The starting design is a 70-residue minibinder that lies against the bacterial protein YyaQ, mainly through its second helix, with support from the third.

Target: MNQREFLLTHAANQYGISPEYLWEKLPSYAVLRHNNVRAKWFALIANVPKIKLGLKGEGNVEIANFKCIPELVGVLRQDKNILPAYHMNKEHWITVVLDNGIPDDELCQFQLMEESYRLTER

Starting design: SAFDLFLEYLRERARRRAAGEEEDEEEEEDEDEEEFMANALKEQGASLREILQEIFKQFLLRHPDFLRRQ

Binder Phe36 sits among the target's Trp23, Tyr29, Trp41, Leu44, His87 and Met88, while acidic binder residues nearby face the target's Lys40, Lys67 and Arg122. All structures and binding outcomes here are predictions from a modeled interface, not measurements.

The first variant combines F36W and M37R. Phe36 fills that largely aromatic pocket, and neighboring Met37 rests on target Trp23 and Trp41. The pair is predicted to weaken binding sharply. No reliable bound arrangement emerges; a larger ring may crowd the pocket, or a charge may suit the tryptophan surface poorly.

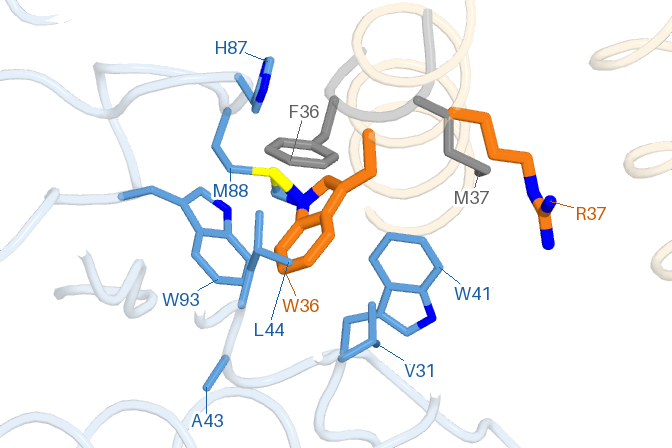
F36W and M37R near target Trp41, Leu44, His87 and Met88, with old side chains gray, new ones orange and target residues blue. These views use one predicted model apiece and draw its polar contacts as dashes; some don't hold up in repeat predictions, and the text doesn't count them.

E29Y and D30W replace two acids: Glu29 touches target Lys40 and forms a salt bridge with Lys67, while Asp30 pairs with Lys40. Predicted binding weakens. The tyrosine packs against target Lys40, Lys67, Trp93 and Thr120 and hydrogen-bonds to the Trp41 backbone, but the tryptophan finds no lasting partner. Added packing apparently cannot repay the lost charge pairing.

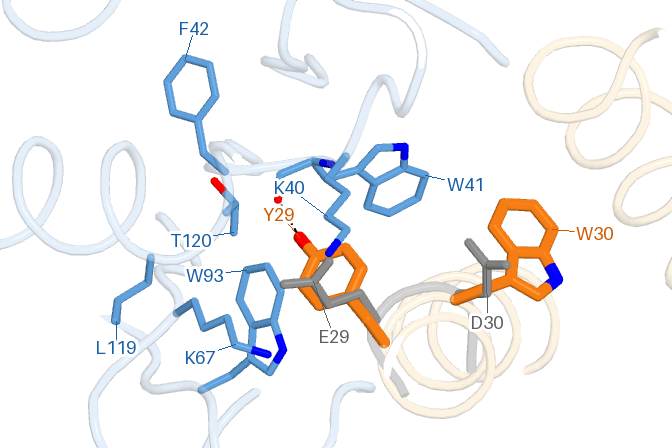
E29Y and D30W with target Lys40, Trp41, Lys67, Trp93 and Thr120.

Next come E33S and R62K. Glu33 pairs with target Lys40, lies against Trp41 and hydrogen-bonds to its backbone; Arg62 touches target Ala39, near the like charges of Arg33 and Lys40. The variant is predicted to bind far more weakly. Both new residues keep the packing, but serine loses the salt bridge and backbone bond, probably because it is short and uncharged.

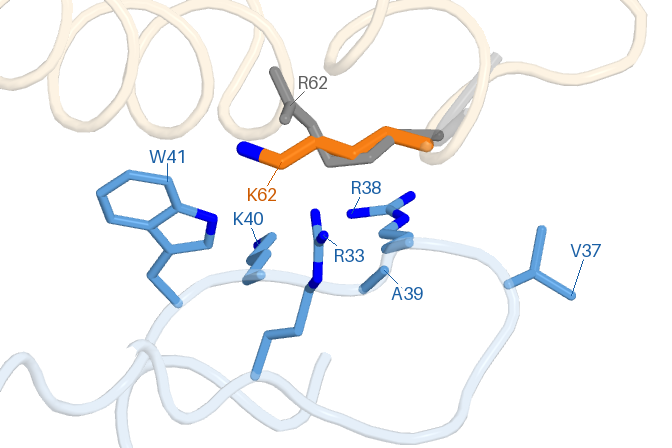
R62K beside target Arg33, Ala39 and Lys40.

E33V changes the same glutamate, alongside E54V, whose original side chain packs on and hydrogen-bonds to target Trp23. A large loss of binding is predicted, and the model cannot place the binder with confidence. Valine side chains cannot hydrogen-bond and favor helices less, so either replacement could contribute.

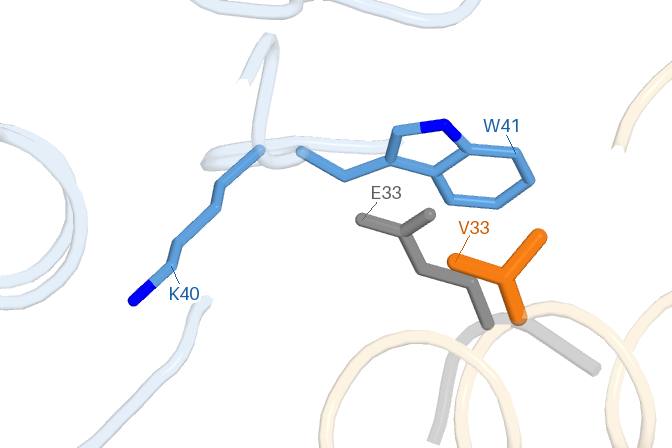
E33V beside target Lys40 and Trp41.

Further back along the second helix, E25D shortens the partner of target Arg122, and E26R reverses the charge of a residue resting on target Arg38. Together they are predicted to weaken binding. The aspartate makes no steady contact, and the new arginine still touches Arg38, now positive against positive. Lost reach and repulsion are both plausible costs.

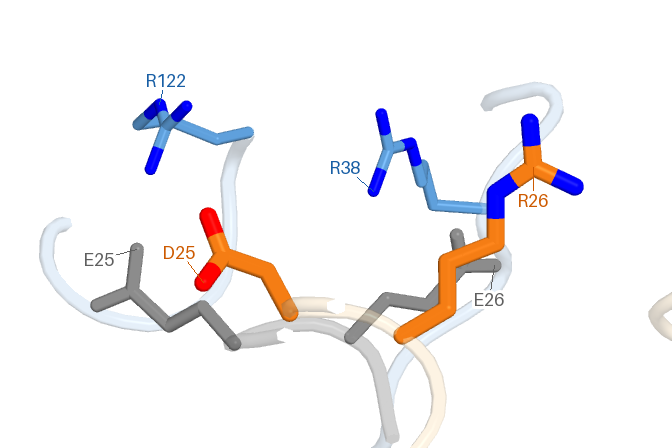
E25D and E26R with target Arg38 and Arg122.

E33D shortens the acid that holds target Lys40 and Trp41, and L41M replaces a leucine lying on target Trp23. Binding is predicted to weaken greatly. With no dependable bound structure to inspect, the cause is uncertain, though keeping the charge at binder position 33 does not suffice in this pairing.

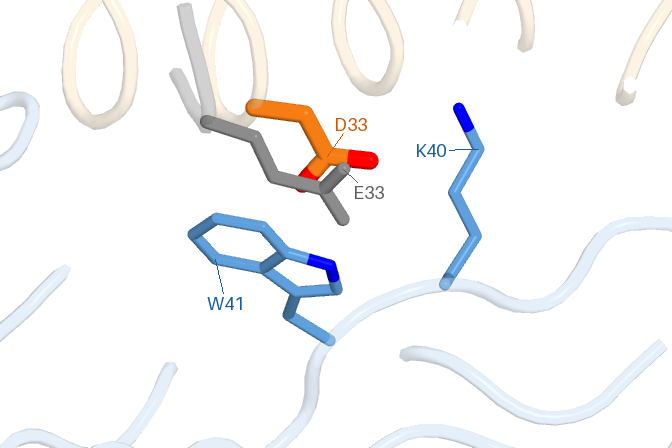
E33D beside target Lys40 and Trp41.

E29L removes the acid facing target Lys40 and Lys67, while F36Y adds a hydroxyl to the pocket ring. The prediction is weaker binding. Tyrosine retains the phenylalanine's contacts, including the backbone hydrogen bond to target His87, whereas leucine disengages. The missing salt bridge is the visible cost, although burying a hydroxyl may add another.

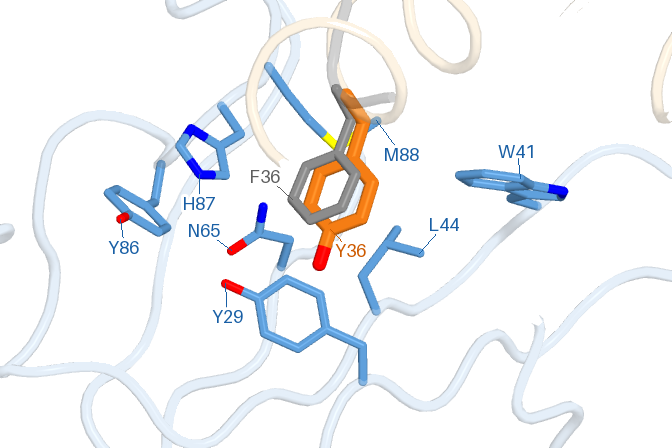
F36Y among target Tyr29, Trp41, Leu44, His87 and Met88.

D32P replaces an aspartate hydrogen-bonded to target Asn89 and Trp93, and E33Q neutralizes the glutamate at target Lys40 and Trp41. This combination is predicted to weaken binding severely, leaving no convincing placement. Proline may disrupt the helix just where both acids engage, so the glutamine cannot be judged separately.

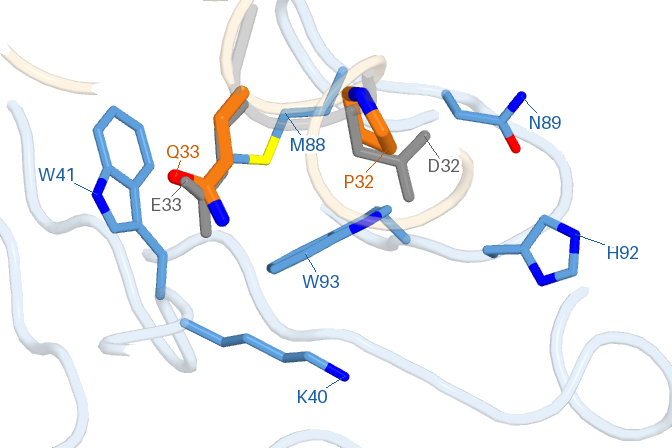
D32P and E33Q near target Lys40, Trp41, Asn89 and Trp93.

E43T replaces a glutamate that pairs with target Lys52 and hydrogen-bonds to Tyr86 and His87; L48E changes a third-helix leucine with no stable target contact. The variant is predicted to strengthen binding and becomes the working design. Threonine only grazes His87 and the new glutamate stays unengaged, while binder Gln44 gains contact with target Lys25 and binder Arg62 with target Arg38. These contacts do not readily explain the gain.

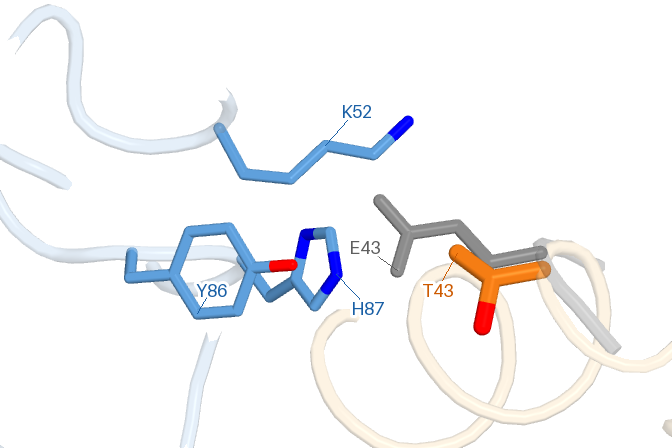
E43T beside target Lys52, Tyr86 and His87.

On this background, A40I enlarges an alanine that skims target Leu26, Tyr29 and His87, and L41F enlarges the leucine on target Trp23. Predicted binding falls steeply. Isoleucine packs against the alanine's neighbors and phenylalanine stays on Trp23, but binder Gln44 and Arg62 lose contacts. The added bulk may shift the helices out of position.

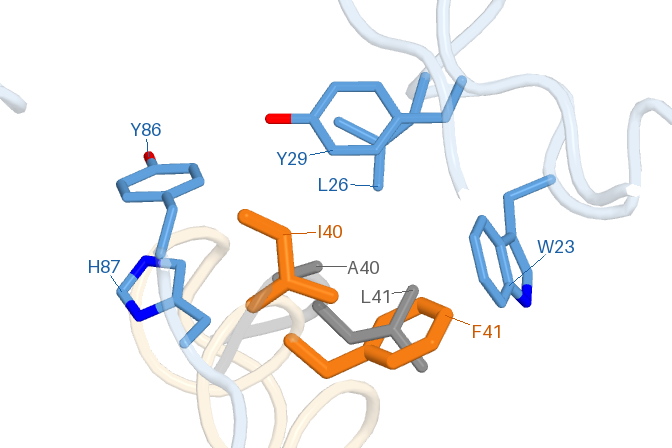
A40I and L41F with target Trp23, Leu26, Tyr29 and His87.

Q44A trims a side chain touching target Lys25 and Leu26, and Q58N shortens one hydrogen-bonded to target Arg33. Stronger binding is predicted, and both replacements join the working design. Alanine preserves the packing, while asparagine keeps the Arg33 bond and adds packing and a hydrogen bond with target Trp41. Binder Glu33 also gains a bond to Trp41, and binder Leu41 reaches target Leu26. Smaller side chains may let the helices seat more closely.

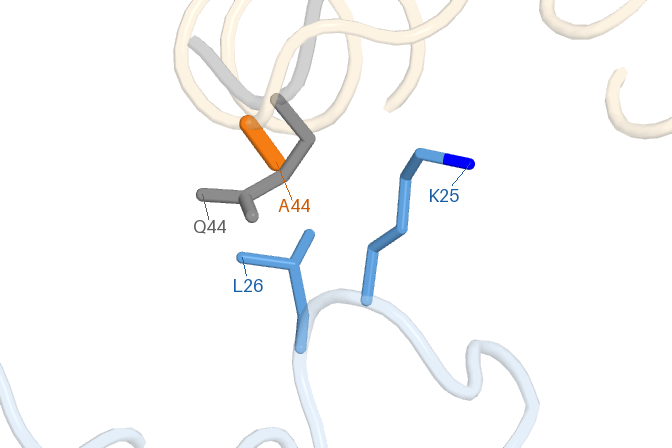
Q44A beside target Lys25 and Leu26.

L41K and L61Q make two leucines polar: the first lies on target Trp23 and Leu26, and the second brushes target Arg33, Val37 and Ala39. They are predicted to weaken binding substantially. Glutamine hydrogen-bonds to Arg33, but lysine keeps only the Trp23 contact. A charge on this hydrophobic patch is a likely liability.

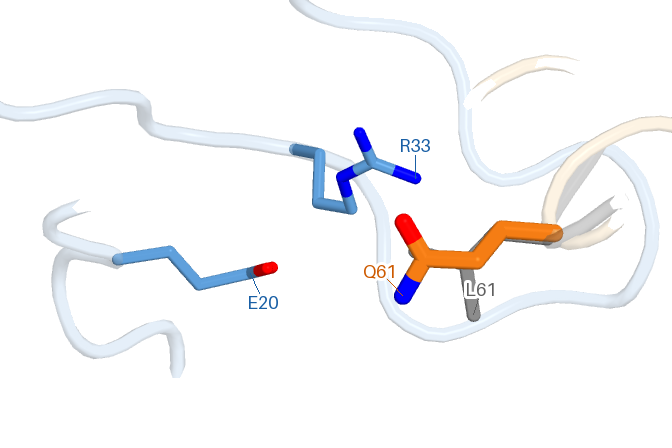
L61Q with target Glu20 and Arg33.

E33D returns, now with N58S. Both original residues pack on and hydrogen-bond to target Trp41, and Asn58 also bonds to target Arg33. The predicted weakening is large. Aspartate pairs with target Lys40 but leaves Trp41, serine has no persistent contact, and binder Glu29 swaps its target lysine partners for Arg38. Both replacements seem too short to hold the tryptophan.

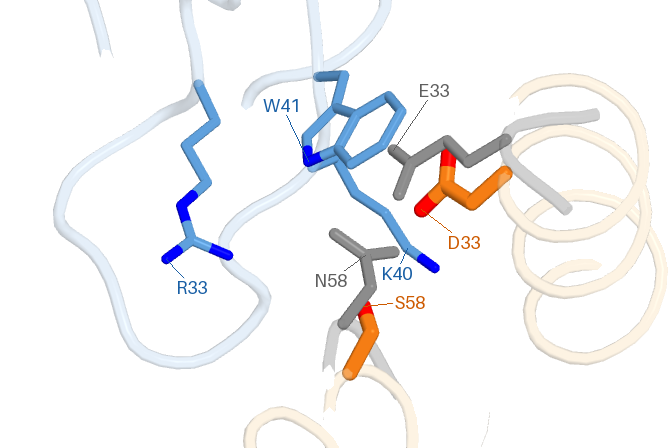
E33D and N58S with target Arg33, Lys40 and Trp41.

N39L replaces an asparagine bonded to the backbone of target His87, and T43E restores glutamate where threonine lightly touches target Lys52 and His87. Predicted binding is essentially unchanged, so the working design stays. Leucine packs on His87 without the hydrogen bond, while glutamate recovers its earlier polar contacts. The gains and losses may cancel.

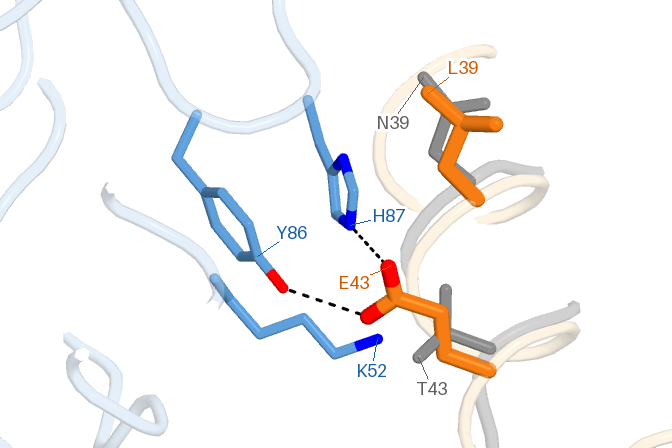
N39L and T43E with target Lys52, Tyr86 and His87.

E26D shortens an acid that now pairs with target Arg38 and Lys40, and L61V shortens the leucine skimming target Arg33, Val37 and Ala39. The pair is predicted to strengthen binding and is carried forward. Aspartate keeps both salt bridges and valine packs on Arg33, while binder Glu29 trades its Lys40 salt bridge for a hydrogen bond to the target's Trp41 backbone. A snugger fit may be responsible, though neither replacement is tested alone.

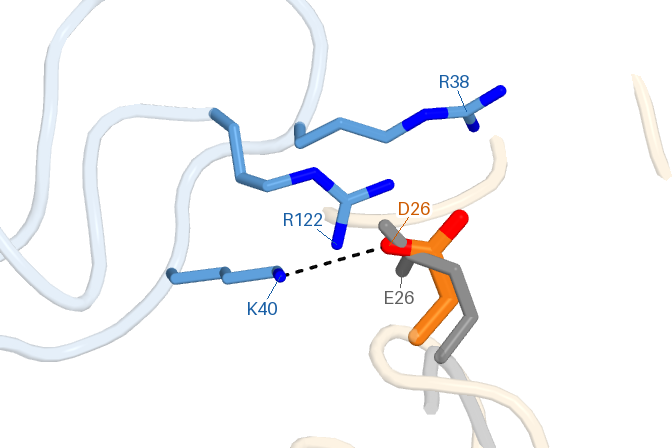
E26D with target Arg38, Lys40 and Arg122.

E29D shortens that glutamate, which also pairs with target Lys67, and E54Q neutralizes a residue resting on target Trp23. Predicted binding holds about level, and neither is kept. Aspartate gives up the backbone bond but pairs with both Lys40 and Lys67, and glutamine stays on Trp23. Charge seems to matter more than length at binder position 29, and appears dispensable at 54.

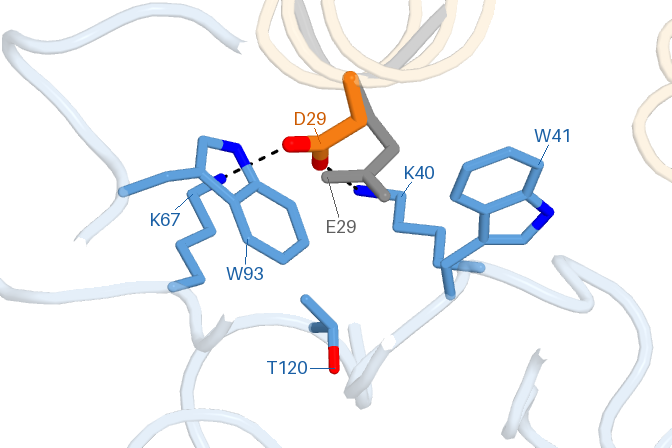
E29D with target Lys40, Trp41 and Lys67.

The best design carries E26D, E43T, Q44A, L48E, Q58N and L61V. It has a confidently modeled interface and is predicted to bind far more strongly than the start.

Final design: SAFDLFLEYLRERARRRAAGEEEDEDEEEDEDEEEFMANALKTAGASEREILQEIFKNFLVRHPDFLRRQ

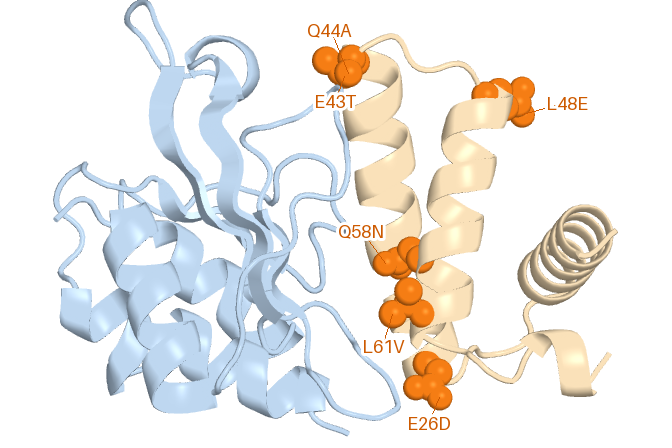
The final complex, with the target pale blue, the binder pale orange and side chains that differ from the start shown as orange spheres.

The predictions favor a binder with a hydrophobic center: Phe36 in the target's aromatic pocket, Met37 on target Trp23 and Trp41, and Leu41 on target Trp23 and Leu26, with small residues at binder positions 40 and 44. Binder Glu33 and Asn58 hold target Trp41 through packing and hydrogen bonds. Every variant altering binder Glu33 or Leu41 loses heavily in predicted binding, though always with a second replacement present.

Around this center, the models favor acids at binder positions 25, 26 and 29, facing target Arg122, Arg38, Lys40 and Lys67. Binder Asp32 bonds to target Asn89 and Trp93, and a compact valine at binder position 61 suits target Arg33. The predictions argue against positive or hydrophobic residues in the acidic stretch, proline within the binding helix, extra bulk or charge in the hydrophobic center, and side chains too short to reach target Trp41.